# Substitutions in a minibinder against a Bifidobacterium jacalin-type lectin domain

The surface covered by the binder ran along an exposed strand near the target's N-terminus, taking in the loop before it and a neighbouring hydrophobic patch of valine, isoleucine, proline and tryptophan. The target was a jacalin-type lectin domain-containing protein from Bifidobacterium, possibly a single domain of it, and the binder was a 73-residue miniprotein. All structures and outcomes here were predicted by computer, and none was checked by experiment.

Target sequence: MIKSQYGTVTGVKSGKIAQISINWKSASADSWGSGQFGTIPEGWRPAVVTHGTWSGRDGGSQRDFILETNGNFRYANCGAVQNSGTFSGTMTYILA

Starting binder: SLTEDQAKTFVDGNITYTYYYDPNGNLVVIVFDENEFEMLKVPKEDDVISDNDSDEEILAKLKEVYEEAKAEQ

This is the structural model for those sequences.
Amino acid sequence: MIKSQYGTVTGVKSGKIAQISINWKSASADSWGSGQFGTIPEGWRPAVVTHGTWSGRDGGSQRDFILETNGNFRYANCGAVQNSGTFSGTMTYILA
Amino acid sequence: SLTEDQAKTFVDGNITYTYYYDPNGNLVVIVFDENEFEMLKVPKEDDVISDNDSDEEILAKLKEVYEEAKAEQ
């Protein structure tokens, strides 16, 4: 029995424009905590470091999404203790 | 186990499956289909790929992970 527990990152692109969507099931609840989603593949990496916001349904979570030019994709909690539940977000950026 | 720099890739028709393990031992699977991709992270506790798995068995398991993830959407 196999299933994703940490979530997914989905990407689409057209020309020089890429959009990624994240739906993540497990994030650190720690104040100022962080976590790695993984490395976004070559061909999908941004021309400049890109920051995004998320759509949290819990009302209390604030996280920065950070997509670096080398493909590292991570989140960073902003201040107070965050809910550990699922969150989602979308980023649209220019390809390298 | 394969680190990100040693990621292994399988091609099945128009779909490409790549896998490696993150520093915590969790399985990362990346699936490409034309101008789309999906990246999945599966907890190490699920023990998806065994040391003795053949390439054919690994590909079958990667497909299963992908199909399971799609069904949850």
């Amino acid at each position: 029995m196999i299933k994703s527990q940490y979530g997914t990152v989905t990407g689409v692109k057209s020309g020089k424009i890429a959009q990624i969507s994240i739906n993540w099931k497990s994030a650190s609840a720690d104040s100022w905590g962080s976590g790695q989603f993984g490395t976004i593949p070559e061909g999908w990496r941004p021309a400049v470091v890109t920051h995004g916001t998320w759509s949290g349904r819990d009302g209390g979570s604030q996280r920065d999404f950070i997509l670096e030019t080398n493909g590292n994709f991570r989140y960073a909690n902003c201040g107070a203790v965050q809910n550990s539940g699922t969150f989602s977000g979308t980023m649209t950026y220019i390809l390298a | 186990s394969l680190t990100e720099d040693q990621a292994k890739t399988f091609v099945d028709g128009n779909i490409t499956y790549t896998y490696y393990y993150d520093p915590n031992g969790n399985l990362v699977v990346i699936v490409f289909d034309e101008n789309e991709f999906e990246m999945l992270k599966v907890p190490k506790e699920d023990d998806v790929i065994s040391d003795n798995d053949s390439d054919e068995e690994i590909l079958a398991k990667l497909k299963e992970v992908y199909e399971e993830a799609k069904a949850e959407q």

In the starting model, the binder's fourth strand and the adjoining loop paired with the target through backbone hydrogen bonds to target Y6, V9, G11 and K13. The binder's third strand touched target Y6 and P41, and its helix reached target I2 and K25. Each mutant was made from and compared with the incumbent, the best design so far, which at first was the starting binder.

## F37→N

After F37→N, the binder showed a large loss in predicted affinity relative to the incumbent. Binder F37, on the fourth strand, had nestled among target V9, G11, I20, I40, P41 and W44 while its backbone paired with G11. The mutant could not be placed reliably, probably because a small polar amide was a poor cover for that hydrophobic patch.

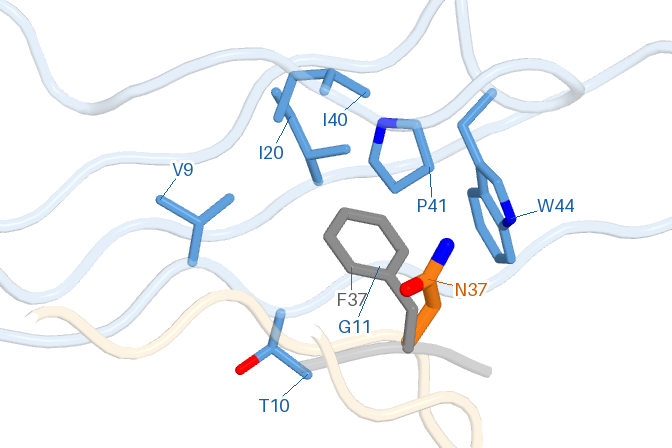
F37→N overlaid on the incumbent's pose, with the old side chain gray, the new one orange and target residues including V9, I20, P41 and W44 blue. These views use one predicted model apiece and draw its polar contacts as dashes; some don't hold up in repeat predictions, and the text doesn't count them.

## F37→E

F37→E gave what was likely a far poorer binder than the incumbent, with no dependable model of the complex. Glutamate would have brought a charge against target V9, I20 and I40, where nonpolar side chains could not replace the water it shed.

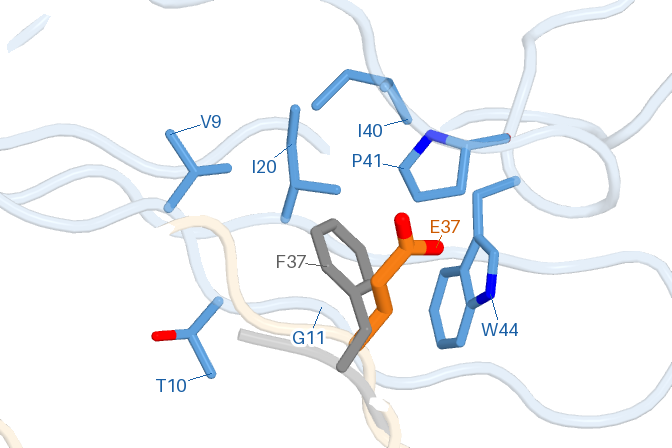
F37→E overlaid on the incumbent's pose, beside target V9, I20, I40 and W44.

## P43→T

In the computational screen, P43→T was predicted to weaken binding. Binder P43, in the loop after the fourth strand, had rested against target Q5 and Y6. With threonine, the binder's placement became uncertain. Proline restricts its own backbone, so the substitution may have loosened the loop as well as removing a compact contact surface.

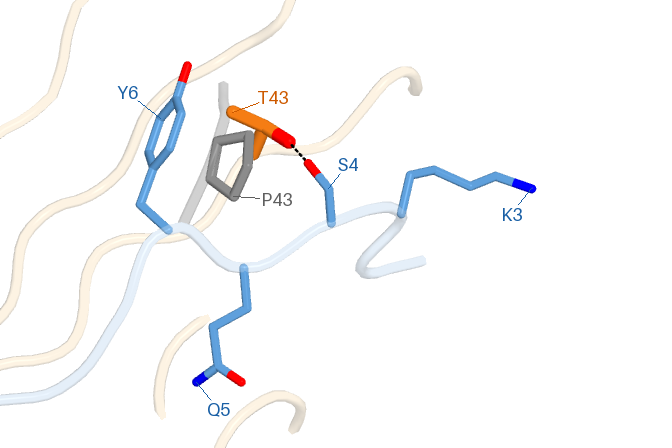
P43→T with target K3, S4, Q5 and Y6.

## V48→K

With V48→K, modelled affinity fell below the incumbent's. Binder V48, a loop residue, had only grazed target I2, yet the mutant had no trustworthy bound arrangement. So faint a contact did not explain the loss, though a long, charged side chain may have disturbed the loop.

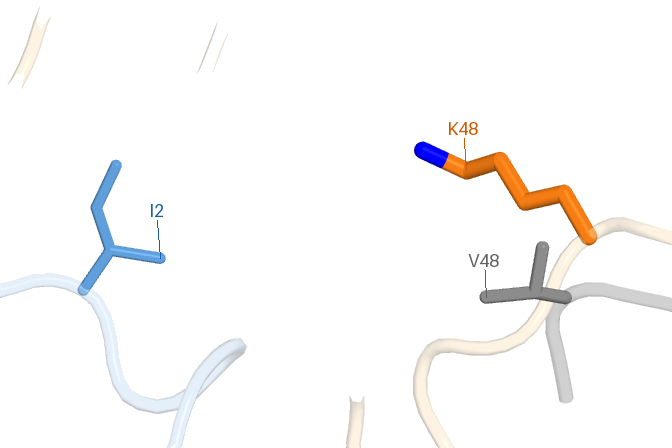
V48→K next to target I2.

## M39→T

The M39→T mutant was expected to bind far more poorly than the incumbent. Binder M39, on the fourth strand, had paired its backbone with target V9 and lain against target V9, G38 and T39. The mutant complex was unresolved. Threonine suits strands well, which suggested that the missing feature was methionine's nonpolar reach.

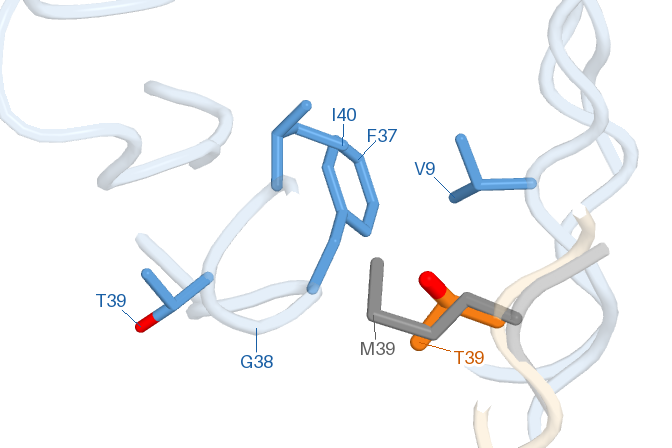
M39→T superimposed on the incumbent's pose, with target V9, G38 and T39.

## M39→S

M39→S was predicted to weaken binding sharply, and again no reliable placement emerged. Serine could in principle keep the backbone pairing with target V9, but like threonine it was presumably too short and polar to fill the space toward target G38 and T39.

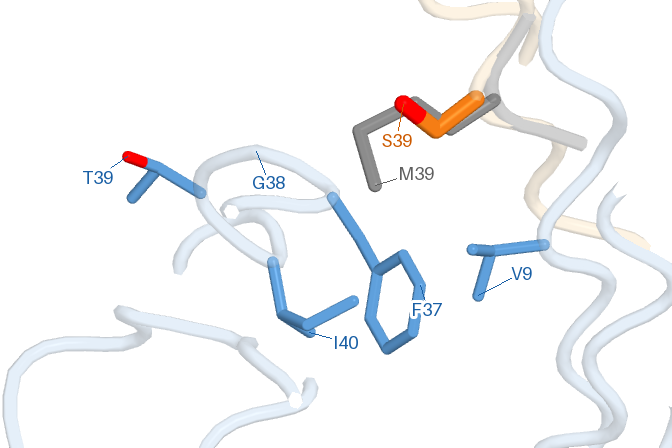
M39→S superimposed on the incumbent's pose, near target V9, G38 and T39.

## E72→D

After E72→D, computed affinity was about level with the incumbent's, and the substitution was not kept. Binder E72, at the end of the helix, had formed a salt bridge with target K25. The shorter aspartate hydrogen-bonded to target Q5 instead. Either the new polar contact made up for the old, or neither mattered much.

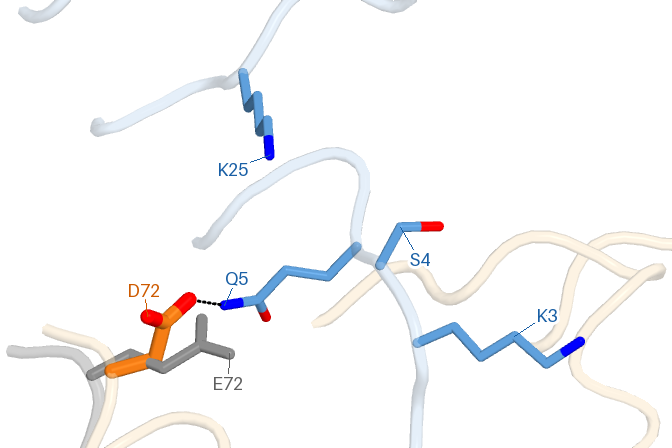
E72→D with target K3, S4, Q5 and K25.

## P43→Y

P43→Y likely made a much poorer binder than the incumbent. Proline's fit against target Q5 and Y6 gave way to a complex that could not be modelled with confidence. Tyrosine offered a larger ring, but it lacked proline's backbone constraint and may also have crowded the site.

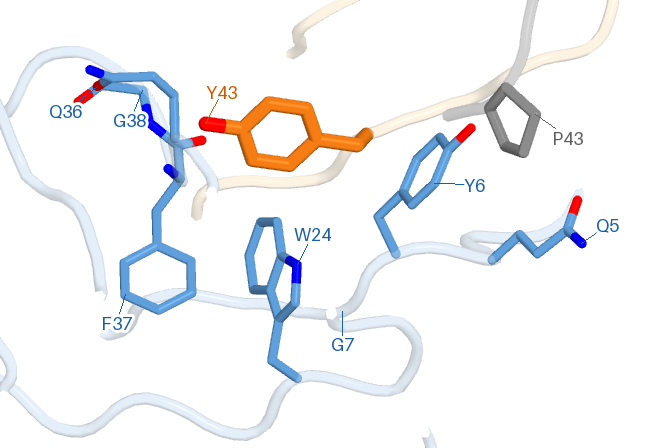
P43→Y laid onto the incumbent's pose, with target Q5, Y6, G7 and W24.

## F37→W

The screen predicted weaker binding for F37→W, though the loss was smaller than with asparagine or glutamate. The mutant's contacts could not be assigned. Tryptophan kept the aromatic character suited to the patch around target I20, P41 and W44, but its larger ring system perhaps fitted less well than phenylalanine.

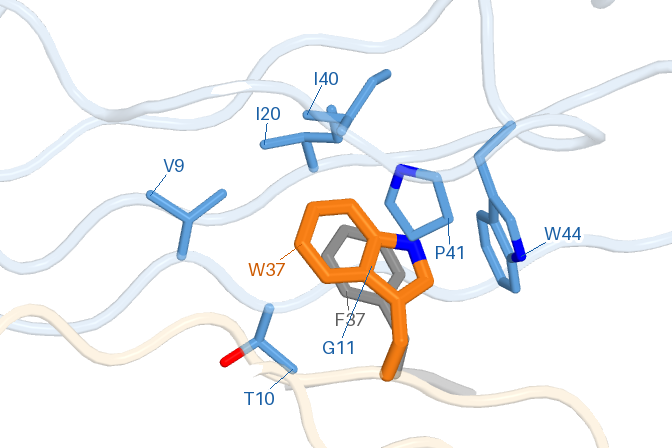
F37→W among target V9, I20, I40, P41 and W44.

## P43→V

After P43→V, predicted affinity dropped far below the incumbent's, and the binding geometry was uncertain. Valine is nonpolar and close to proline in size, so hydrophobic contact with target Q5 and Y6 seemed insufficient. Together with threonine and tyrosine, it pointed to a need for proline's particular shape or rigidity.

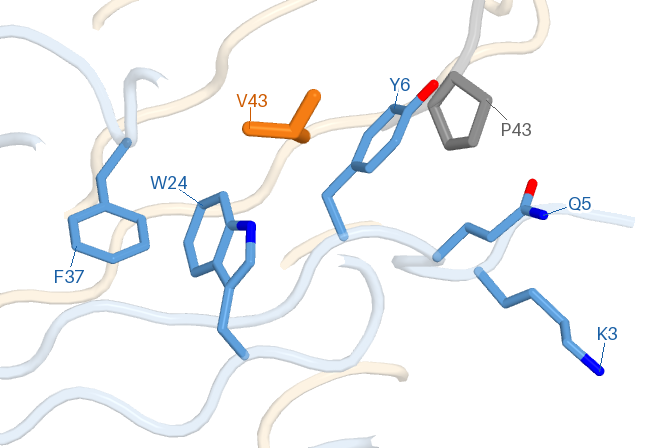
P43→V laid onto the incumbent's pose, with target K3, Q5, Y6 and W24.

## F37→S

The F37→S mutant was likely a far weaker binder than the incumbent and had no credible docked position. Serine would have left the patch around target V9, I20 and W44 largely uncovered. All the replacements at this binder position were consistent with a site needing a nonpolar group of about phenylalanine's size.

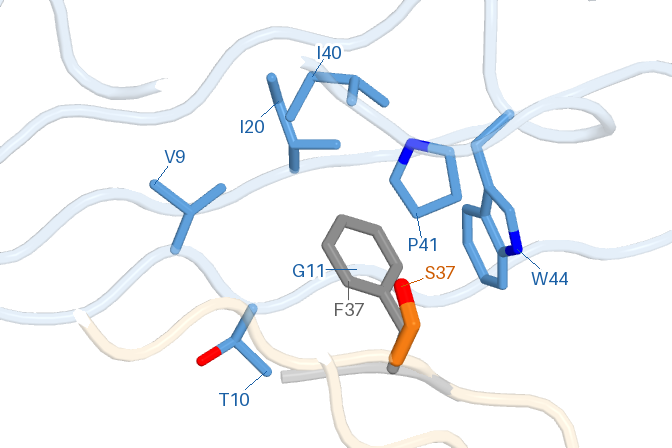
F37→S overlaid on the incumbent's pose, facing target V9, I20, P41 and W44.

## E38→M

E38→M was predicted to strengthen binding, and this mutant became the incumbent. Binder E38, on the fourth strand, had only brushed target T8, V9 and T10. Methionine settled against T10, and binder F32 gained contact with target W44. A flexible, uncharged side chain probably suited the threonine's methyl group better than a carboxylate did, helping the paired strands sit together.

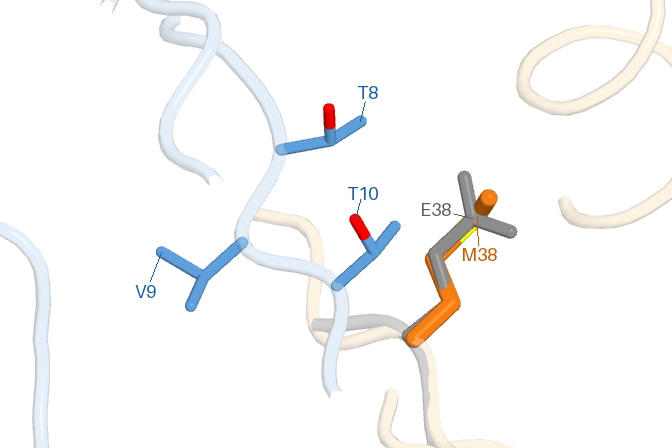
E38→M across from target T8, V9 and T10.

## K41→V

After K41→V, the binder lost predicted affinity relative to the new incumbent carrying M38. Binder K41, on the fourth strand, had leaned on target Y6 and made backbone hydrogen bonds with target Y6 and G7. Valine preserved all of this and also touched target W24, so the contacts did not account for the loss. Lysine's length or charge may have mattered.

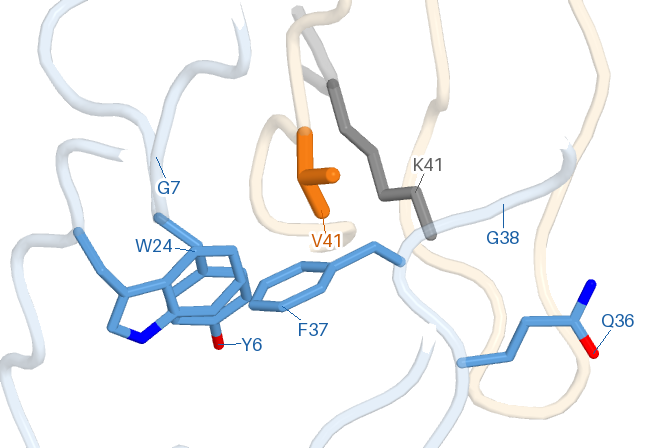
K41→V with target Y6, G7, W24 and Q36.

## D46→H

D46→H produced a binder expected to be poorer than the incumbent. Binder D46, in a loop, had rested against target K3 and hydrogen-bonded to the backbone of target K3 and S4. Histidine still touched K3 but lost those bonds. A compact carboxylate readily accepts hydrogen bonds from backbone amides, a role the ring apparently could not fill here.

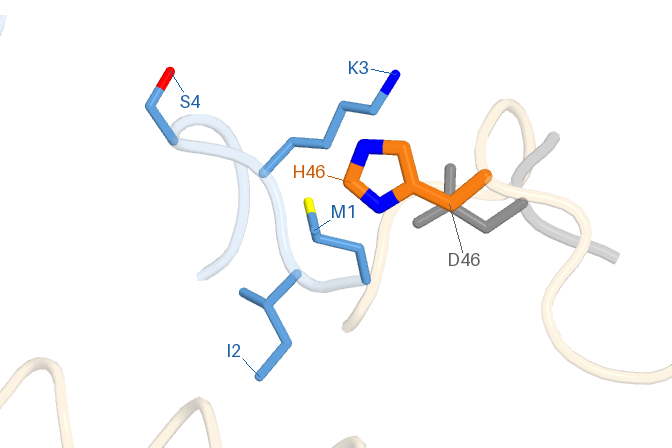
D46→H beside target M1, I2, K3 and S4.

## Y20→F

In the screen, Y20→F was predicted to reduce binding. Binder Y20, on the second strand, had made glancing contact with target T39, and without the hydroxyl no consistent contact remained. Elsewhere, binder K41 gained contact with target W24, while binder E72 lost its salt bridge to target K25. Since E72→D had given up that bridge without evident cost, the cause remained unclear.

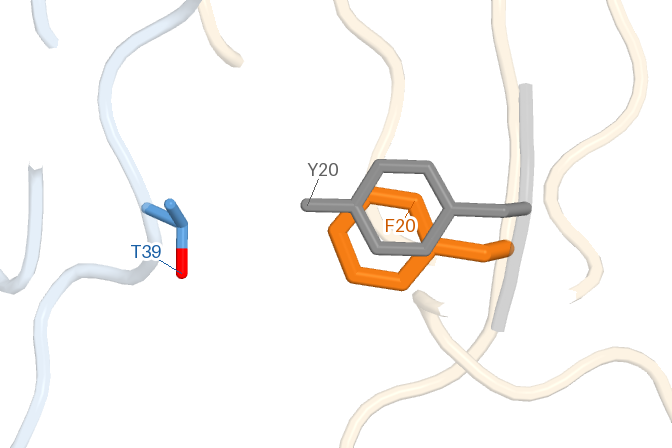
Y20→F near target T39.

## E68→V

With E68→V, computed affinity was lower than the incumbent's. Binder E68 had reached from the helix to hydrogen-bond with the backbone of target I2. Valine made no lasting contact, and binder D46 also stopped packing against target K3. The short nonpolar side chain could not supply that bond, which plausibly loosened the hold on the target's N-terminal loop.

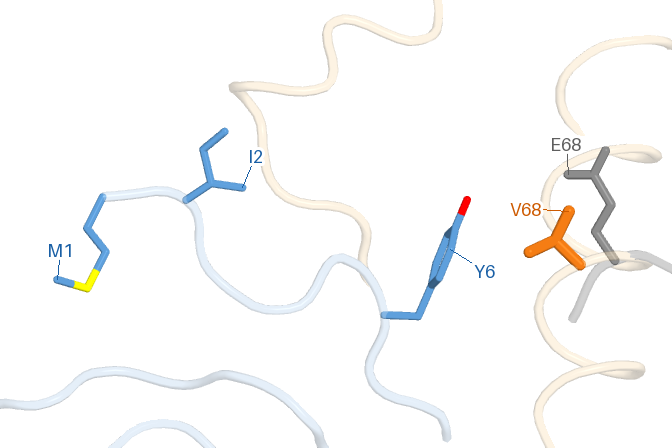
E68→V with target M1, I2 and Y6.

## I30→L

The I30→L mutant was likely on par with the incumbent and was not carried forward. Binder I30, on the third strand, had touched target P41. Leucine had no stable partner on the target, while binder E68 gained contact with target M1. The isoleucine contact seemed either minor or offset by that gain.

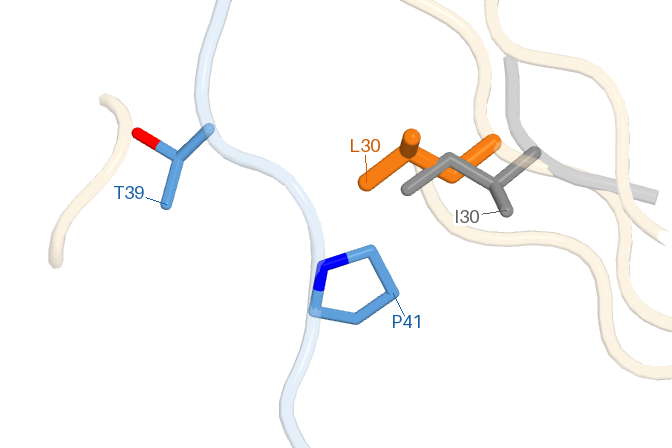
I30→L beside target T39 and P41.

## D46→F

D46→F was predicted to weaken binding. Phenylalanine lay against target I2, replacing aspartate's contact with target K3 and its hydrogen bonds to the K3 and S4 backbone. As with histidine, contact through a ring appeared to be worth less than those polar bonds.

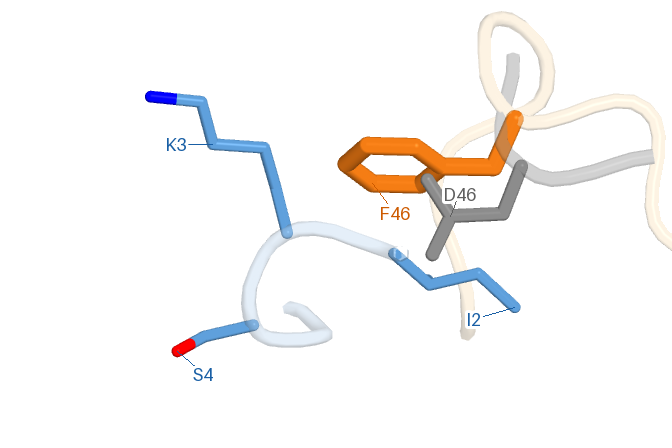
D46→F with target I2, K3 and S4.

## F32→V

After F32→V, the binder showed a large gain in predicted affinity and became the incumbent. Binder F32, on the third strand, had contacted target P41 and W44, and valine kept the same partners. Elsewhere, binder M39 gained contact with the target's own F37. These small changes did not fully explain the gain. Valine favors strands, and its smaller bulk may have let the neighbouring hydrophobic side chains seat more closely.

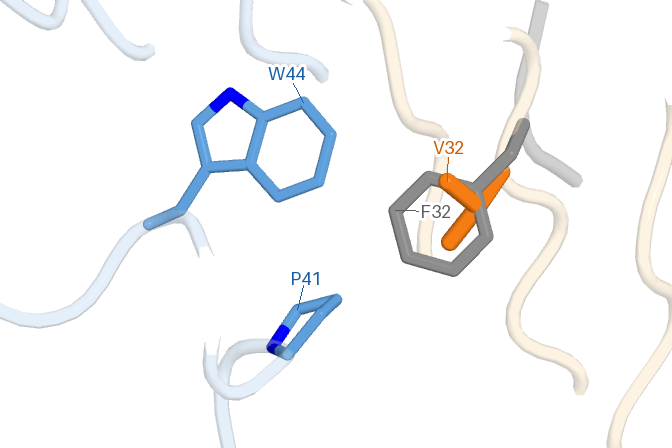
F32→V against target P41 and W44.

## The design with E38→M and F32→V

The best design overall carried E38→M and F32→V. It was predicted to bind far better than the starting binder, and its interface was modelled with confidence.

Final binder: SLTEDQAKTFVDGNITYTYYYDPNGNLVVIVVDENEFMMLKVPKEDDVISDNDSDEEILAKLKEVYEEAKAEQ

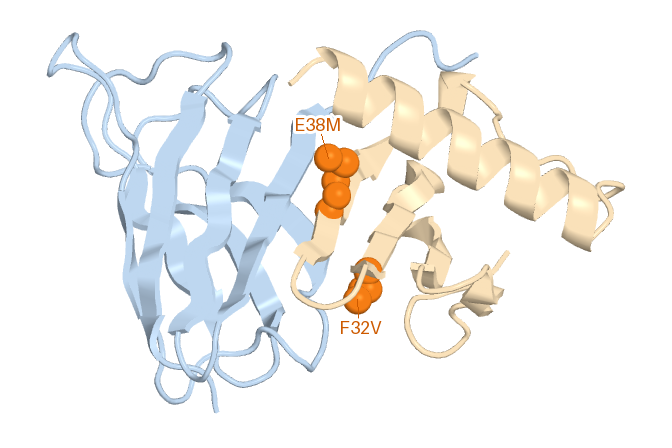
The whole final complex, with the target pale blue, the binder pale orange and the side chains from E38→M and F32→V as orange spheres.

## What this target wanted from a binder

The predictions favored a binder strand that paired with the target backbone between Y6 and K13 and carried well-sized nonpolar side chains. Phenylalanine at binder position 37 covered the patch around target V9, I20, I40, P41 and W44, and methionine at binder position 39 reached target V9, F37 and G38. Methionine was preferred to glutamate at binder position 38, opposite target T10, and valine to phenylalanine at binder position 32, over target P41 and W44.

Toward the target's N-terminus, the models favored binder K41 and P43 against target Y6, with the carboxylates of binder D46 and E68 bonded to the backbone of the target's loop. They also favored keeping binder Y20 and V48 despite their faint contacts, and tolerated the conservative substitutions I30→L and E72→D.

The predictions argued most strongly against polar residues at binder position 37, short polar ones at 39 and replacement of the proline at 43. They also disfavored tryptophan at binder position 37 and trading the backbone-binding carboxylates for rings or nonpolar groups. Fit to each part of the surface appeared to matter more than added bulk or hydrophobicity.